A tryptophan on one helix of the target, a polyketide cyclase from Pseudomonadota, sits amid the site where a nanobody is modelled. All structures and binding effects here are computed, so experiments might show otherwise.

Target: MLPARTFSITIARDWRALYEAIWQPEFFPRWASGLAESDLRREGEYWLADGPEGPIRIRFTPHNDYGVMDHHVDLGEGADVHVPLRIVENGAGAEVMLTMFRQPGMDDERFAADIRWINRDLKALKNLIERGGGLDIGA

Starting nanobody: EVQLVESGGGQVETGGSLRLSCQASGSDISYYDMAWFRQRPGKEREFVATIESIGGSTTYGSSVKGRFTISRDNAKSTVYLQMNSLKPEDTAVYYCYADMRFFDSWGQGTQVTVSS

Structure prediction before any mutation:
């Protein structure tokens, strides 16, 4: 078992509308800094992103009715990182929850850095959805 | 992999100025938080300054605030540290550092020596 931390943010958008707006793999690079360097390319069951040390393989969760957006990031050398990501109802809005598992050999500085990136990403998602206005609003 | 090479170190008198450069290659540094760290003789590596990838927000260690300025030029893949009002206590090896989620990279360091 690995140490775990769960981070969350409240977004002022109906949770089902939010899920339908952001569940697709192609949307992740718009807010998730770990995917920011390249366009995602589909390869069978996996998606490829360009990483600093070569291609990164990612498995995303298929469309579902439960707000589940978990993904698995293959960093190479046996480092397959599960990133639980869930959207749940919070009244008229949504709560977005991300769990980080502290990987073996991760020192305190890497752990603190990943926490900063996660919180920045969640805030970027909130701003993108709440300030974007027409991102997924039909004309 | 992002690779970082520092330059601009050298010897300078107390009260003088130096500008360090960090040349990056192998990746687009616009996606990275960039930082400078230093290691003074007999001490552990310590934080000097950071500049965020988004918004360009900067943060400084208390011993250098007001004297040092970090900046970045993403088009040239370069990060700078302008060091003013240098003191003998600033003598150290200075390291460039790049960080994003999952990945980080260190430069090899450049020596700064501040003489009395």
């Amino acid at each position: 078992m690995l140490p775990a931390r769960t981070f969350s943010i409240t977004i002022a958008r109906d949770w089902r509308a939010l899920y339908e707006a952001i569940w697709q793999p192609e949307f992740f690079p718009r807010w998730a800094s770990g995917l920011a360097e390249s366009d995602l390319r589909r390869e069978g069951e996996y998606w490829l992103a360009d990483g600093p040390e070569g291609p990164i393989r990612i498995r995303f969760t298929p469309h579902n009715d439960y707000g589940v957006m978990d993904h698995h990031v293959d960093l190479g050398e046996g480092a397959d990182v599960h990133v639980p990501l869930r959207i749940v109802e919070n009244g008229a809005g949504a709560e977005v929850m991300l769990t980080m598992f502290r990987q073996p050999g991760m020192d305190d500085e890497r752990f603190a850095a990943d926490i900063r990136w996660i919180n920045r990403d969640l805030k970027a998602l909130k701003n993108l959805i709440e300030r974007g206005g027409g991102l997924d609003i039909g004309a | 992999e992002v690779q970082l090479v520092e330059s601009g170190g050298g010897q300078v008198e107390t009260g003088g100025s130096l500008r360090l450069s960090c040349q990056a290659s192998g990746s687009d540094i616009s996606y990275y938080d960039m930082a400078w760290f230093r290691q003074r003789p007999g001490k552990e590596r310590e934080f000097v300054a950071t500049i965020e990838s988004i918004g360009g927000s900067t943060t400084y260690g208390s011993s250098v605030k007001g004297r040092f300025t970090i900046s970045r030029d993403n088009a040239k893949s370069t990060v700078y540290l302008q060091m003013n009002s240098l003191k003998p206590e600033d003598t150290a090896v200075y390291y460039c550092y790049a960080d994003m989620r999952f990945f980080d990279s260190w430069g090899q360091g450049t020596q700064v020596t501040v003489s009395s």

Numbering runs sequentially along each chain. Every edit is to the binder and starts from the working design, the best so far.

## Mutant 1: R101Y

Binder Arg101, in CDR3, rests on target Trp117 and Ile118. Would R101Y be an upgrade?

Prediction: No, a downgrade. Tyrosine keeps both contacts and adds target Asp114, but losing a positive charge near that acid may cost more.

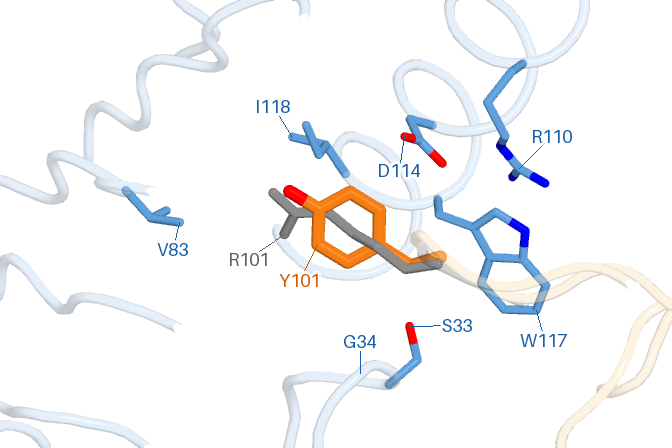
R101Y near target Asp114, Trp117 and Ile118, with the old side chain gray, the new orange and the target blue. Each close-up shows one of several predicted models, with close polar atoms joined by dashes; the text follows the consensus of the predictions, so the two can differ.

## Mutant 2: F103L

Binder Phe103, in CDR3, lies against target Pro52 and Ile56, its backbone hydrogen-bonded to Arg110. What does F103L do to the interaction?

Prediction: It loosens it greatly. No reliable pose emerges, suggesting that leucine cannot replace the broad ring.

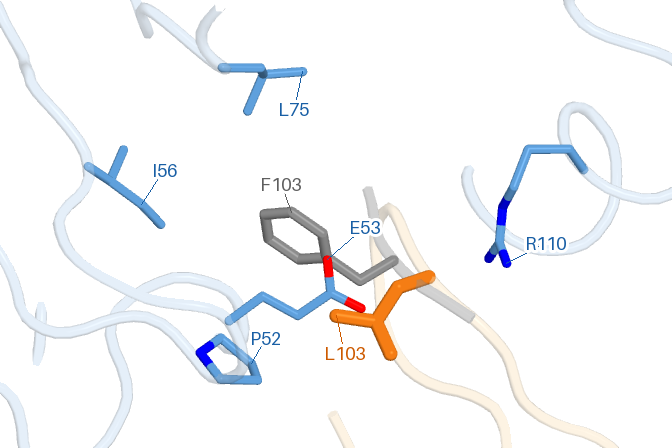
F103L near target Pro52 and Ile56.

## Mutant 3: S53L, R101P, F103Y

Binder Ser53, in CDR2, grazes target Trp117 and Arg120, while Arg101 and Phe103 pack as before. Is this triple mutant worth ordering?

Prediction: No, binding drops sharply. The model finds no convincing placement, and no single edit can be blamed.

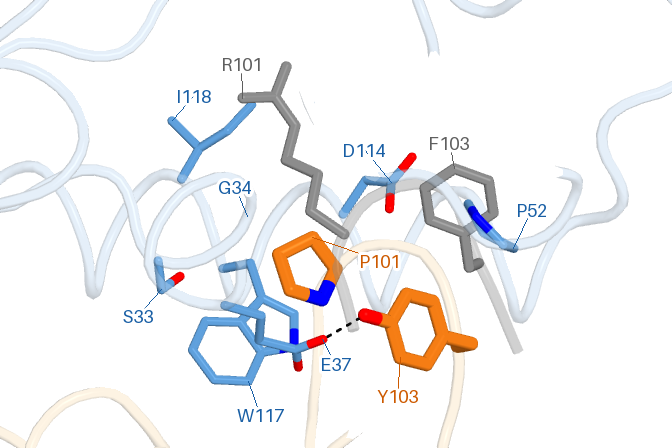
R101P and F103Y near target Pro52 and Trp117.

## Mutant 4: D33Q

Binder Asp33, in CDR1, touches target Trp117 and forms a salt bridge with Arg120. Is D33Q better, worse or the same?

Prediction: Far worse. The pose becomes uncertain, probably because neutral glutamine cannot keep the salt bridge.

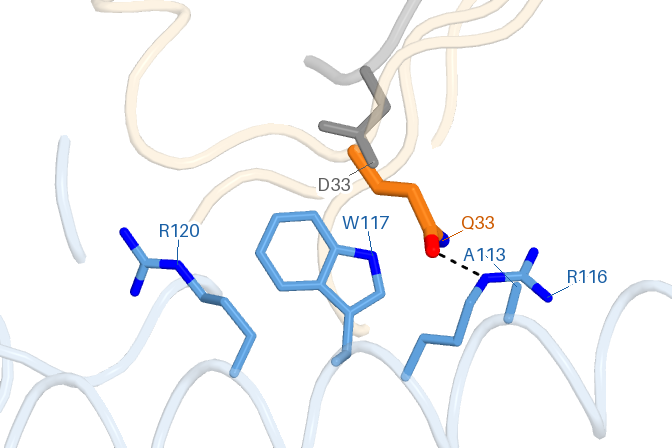
D33Q near target Trp117 and Arg120.

## Mutant 5: F102Y

Binder Phe102, in CDR3, contacts target Leu75, its backbone bonded to Asp114. Suppose we swap in F102Y: is that an upgrade?

Prediction: No, a downgrade. The binder shifts, and tyrosine meets target Gly34 and Pro52 instead. Its hydroxyl may suit the greasy surroundings of Leu75 poorly.

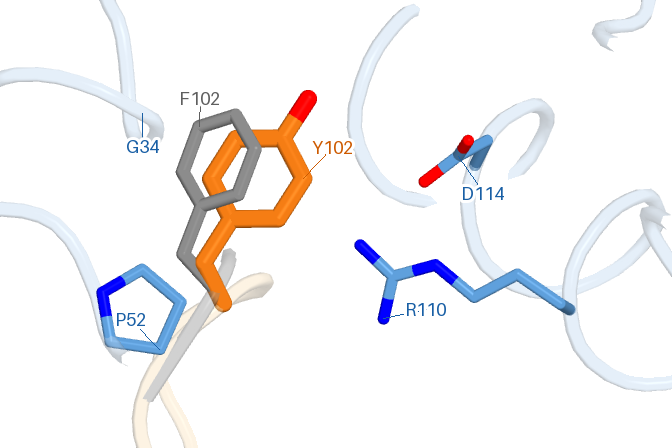
F102Y near target Gly34 and Pro52, with the old binder laid onto the new pose.

## Mutant 6: S53Q, D99G, M100R

Binder Ser53 skims the target. In CDR3, Asp99 bonds to target Arg110 and Trp117, while Met100 lies on Trp117, its backbone bonded to Arg110. What do these edits do?

Prediction: They tighten the interaction, and all three enter the working design. Gln53 packs on Trp117, and Gly99 gives up the aspartate's bonds. Arg100 pairs with target Glu37 and hydrogen-bonds to the Ser33 and Gly34 backbone. These links may outweigh the losses, though no edit is isolated.

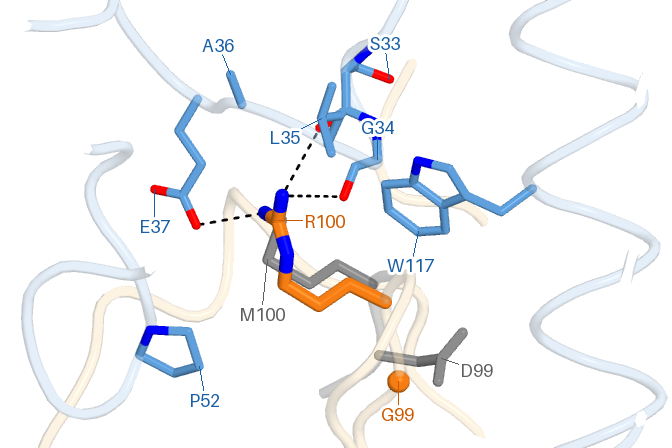
M100R and D99G near target Ser33, Gly34, Glu37 and Trp117.

## Mutant 7: F103N

Binder Phe103 now covers target Pro52, Ile56 and Leu75. Before ordering F103N, should we expect better or worse binding?

Prediction: Much worse, with no dependable pose. Small, polar asparagine is probably a poor match for this nonpolar patch.

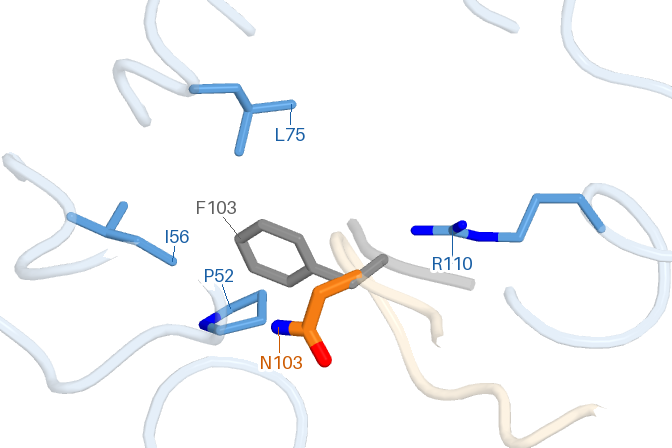
F103N near target Pro52, Ile56 and Leu75.

## Mutant 8: Y31F, Y97N, R101W

Binder Tyr31, in CDR1, touches target Glu37, and Tyr97, in CDR3, brushes the helix around Ala113. Arg101 now also pairs with target Asp114. Is this mutant better, worse or the same?

Prediction: Far worse. No trustworthy pose forms. Losing the arginine's charge may contribute, but the three effects cannot be separated.

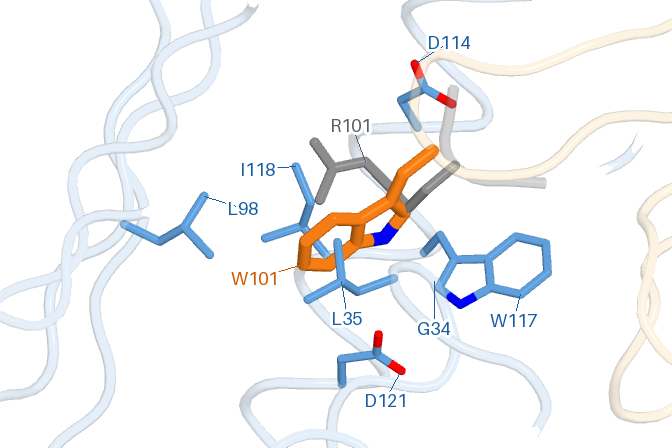
R101W near target Asp114, Trp117 and Ile118.

## Mutant 9: R100Q

Binder Arg100 links to target Ser33, Gly34 and Glu37 and rests on Trp117. Would R100Q be an upgrade?

Prediction: No, a large downgrade. Glutamine keeps only the Trp117 contact, suggesting that arginine's reach and charge hold the target loop.

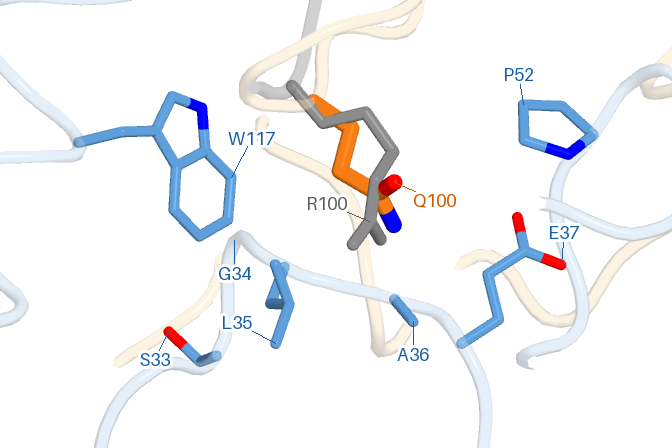
R100Q near target Ser33, Gly34, Glu37 and Trp117.

## Mutant 10: I54K

Binder Ile54, in CDR2, has no lasting target contact. What does I54K do to the interaction?

Prediction: It tightens it, and joins the working design. Lysine makes no lasting contact either, though binder Gln53 gains a hydrogen bond to target Ser33. Attraction to target Glu37 might help, but the contacts leave the cause unclear.

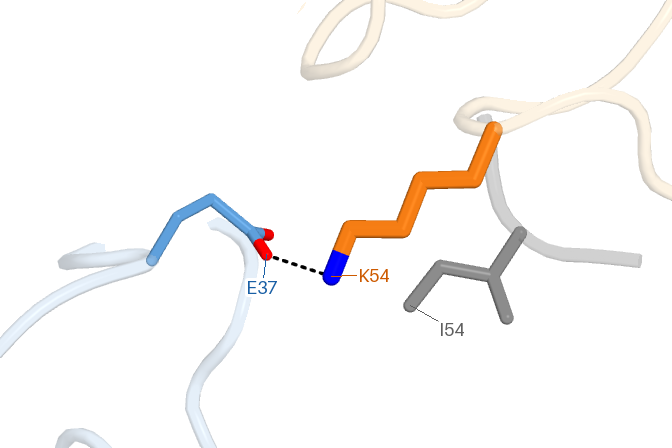
I54K near target Glu37, with the old binder laid onto the new pose.

## Mutant 11: F102W

Binder Phe102 now nestles among target Val73, Leu75, Val81 and Val83. Is F102W worth ordering?

Prediction: No, binding drops. Tryptophan picks up target Gly34 but loses Val81 and Val83, so it may be too bulky to seat fully.

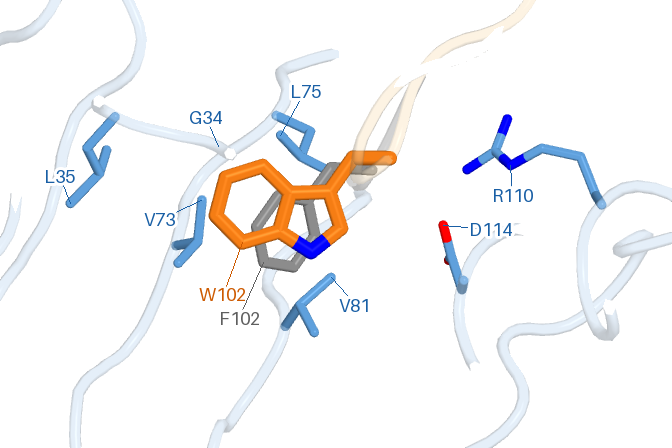
F102W near target Gly34, Val73, Leu75 and Val81.

## Mutant 12: F102G

Binder Phe102 occupies that same pocket, its backbone bonded to target Arg110. Is F102G better, worse or the same?

Prediction: Far worse. Glycine bonds to target Arg110 and Asp114 through its backbone but leaves the pocket empty, which likely explains the loss.

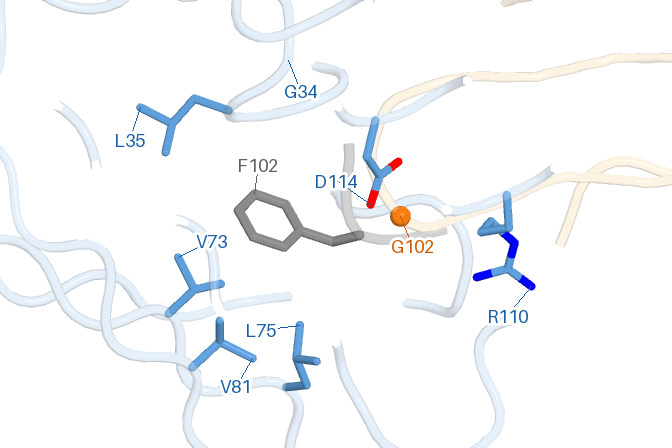
F102G near target Leu75, Arg110 and Asp114.

## Mutant 13: R101Y

Binder Arg101 touches target Gly34, Trp117 and Ile118 and pairs with Asp114. In this setting, would R101Y be an upgrade?

Prediction: No, a downgrade. The packing survives but the salt bridge goes, pointing to charge as the difference.

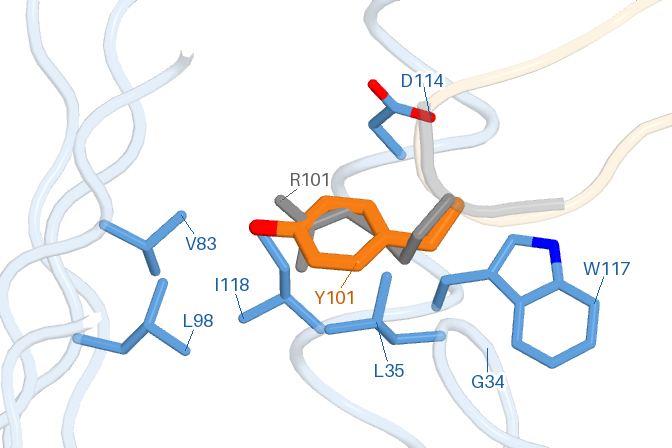
R101Y near target Gly34, Asp114, Trp117 and Ile118.

## Mutant 14: Y32L, D33E, D104E

In CDR1, binder Tyr32 grazes target Pro52 and Trp117, and Asp33 pairs with Arg120. In CDR3, Asp104 touches target Arg110, close to the like-charged Asp107. What do these edits do?

Prediction: They loosen the interaction. Leu32 still only grazes, and Glu33 adds a salt bridge to target Arg116, but Glu104 loses Arg110. Binder Phe102 and Phe103 also shed nonpolar contacts, a possible cause that cannot be traced to one edit.

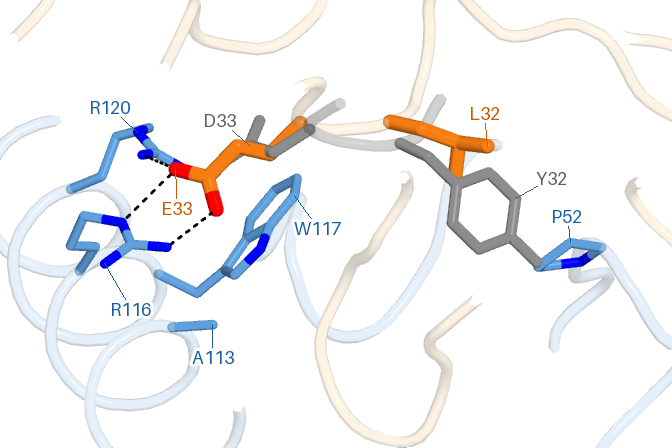
D33E and Y32L near target Pro52, Arg116 and Arg120.

## Mutant 15: S27E, R100F, F103Y

Binder Ser27, in CDR1, skims target Pro52, Arg100 bonds to the Ser33 and Gly34 backbone, and Phe103 covers its nonpolar patch. Is this mutant worth ordering?

Prediction: No, binding drops sharply. All three new residues contact Pro52, but the bonds to Ser33 and Gly34 vanish. That echoes R100Q, though the other edits may share the blame.

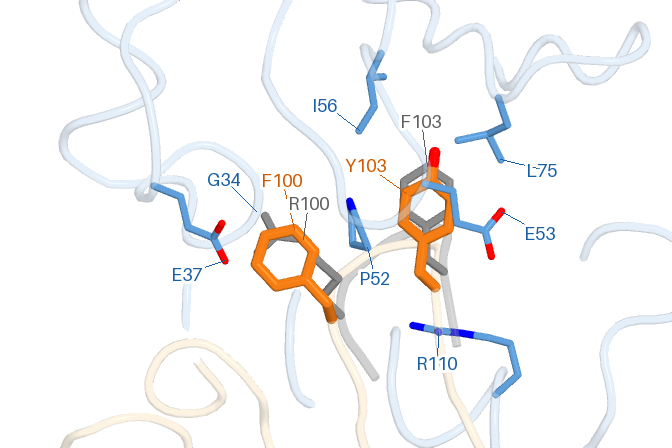
R100F and F103Y near target Gly34, Glu37, Pro52 and Ile56.

## Mutant 16: S27T

Binder Ser27 lies at the rim, just reaching target Pro52. Is S27T better, worse or the same?

Prediction: About the same, so serine stays. Threonine makes no persistent contact, and there was probably little to lose.

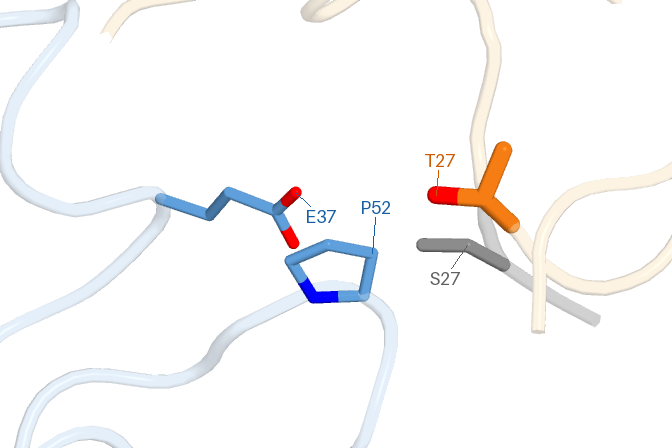
S27T near target Glu37 and Pro52.

## Mutant 17: R101F

Binder Arg101 lies along target Trp117 and Ile118, paired with Asp114. Would R101F be an upgrade?

Prediction: No, a downgrade. Phenylalanine keeps the packing and adds a backbone bond to target Gly34, which apparently cannot make up for the lost charge.

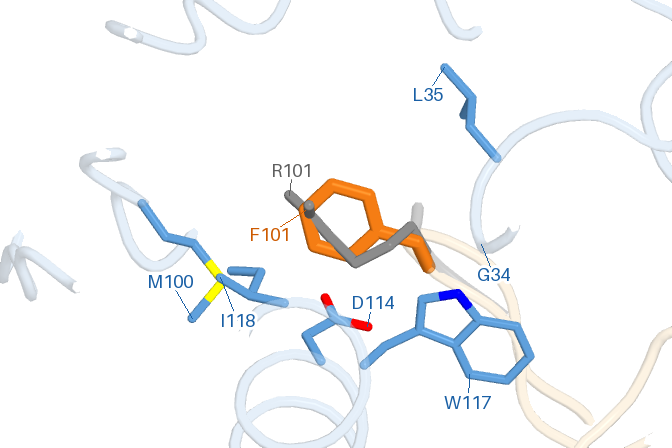
R101F near target Gly34, Asp114, Trp117 and Ile118.

## Mutant 18: Y31W

Binder Tyr31 rests on target Glu37 alone. What does Y31W do to the interaction?

Prediction: It tightens it, and the edit is kept. Tryptophan spans target Glu37, Asp50, Gly51 and Pro52, while binder Ser27 and Tyr32 also engage Pro52. Broader coverage of this loop is the likely reason.

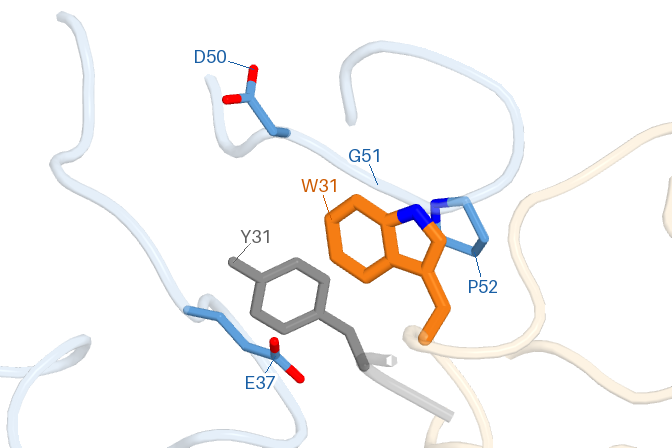
Y31W near target Glu37, Asp50, Gly51 and Pro52.

## What this target wants

The best design carries Y31W, S53Q, I54K, D99G and M100R, and is predicted to bind far better than the start.

Final nanobody: EVQLVESGGGQVETGGSLRLSCQASGSDISWYDMAWFRQRPGKEREFVATIEQKGGSTTYGSSVKGRFTISRDNAKSTVYLQMNSLKPEDTAVYYCYAGRRFFDSWGQGTQVTVSS

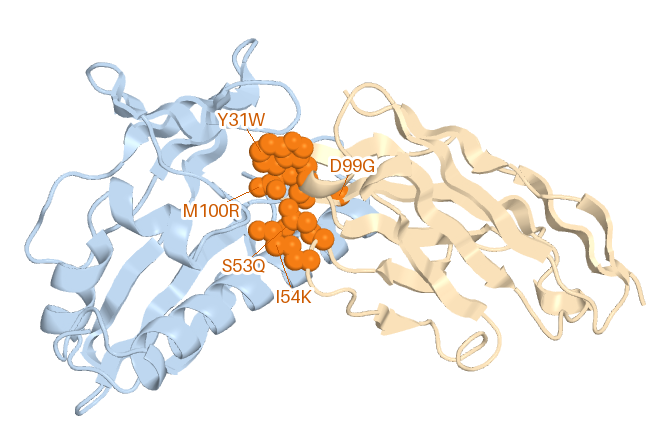
The final complex, with the target pale blue, the binder pale orange and changed side chains as orange spheres.

The predictions favor phenylalanine at binder positions 102 and 103, the first in the pocket around target Val73, Leu75, Val81 and Val83, the second over Pro52 and Ile56. A broad tryptophan at binder position 31 suits the neighbouring Pro52 loop.

Around target Trp117, they favor complementary charges: binder Arg100 for Glu37 and the nearby backbone, Arg101 for Asp114, and an acid at position 33 for Arg120. Binder Lys54 also pairs with Glu37 in the final model.

They argue against neutralizing binder positions 33 or 100, trading Arg101 for a ring, shrinking either phenylalanine, or enlarging Phe102. Extra contacts alone do not ensure better predicted binding.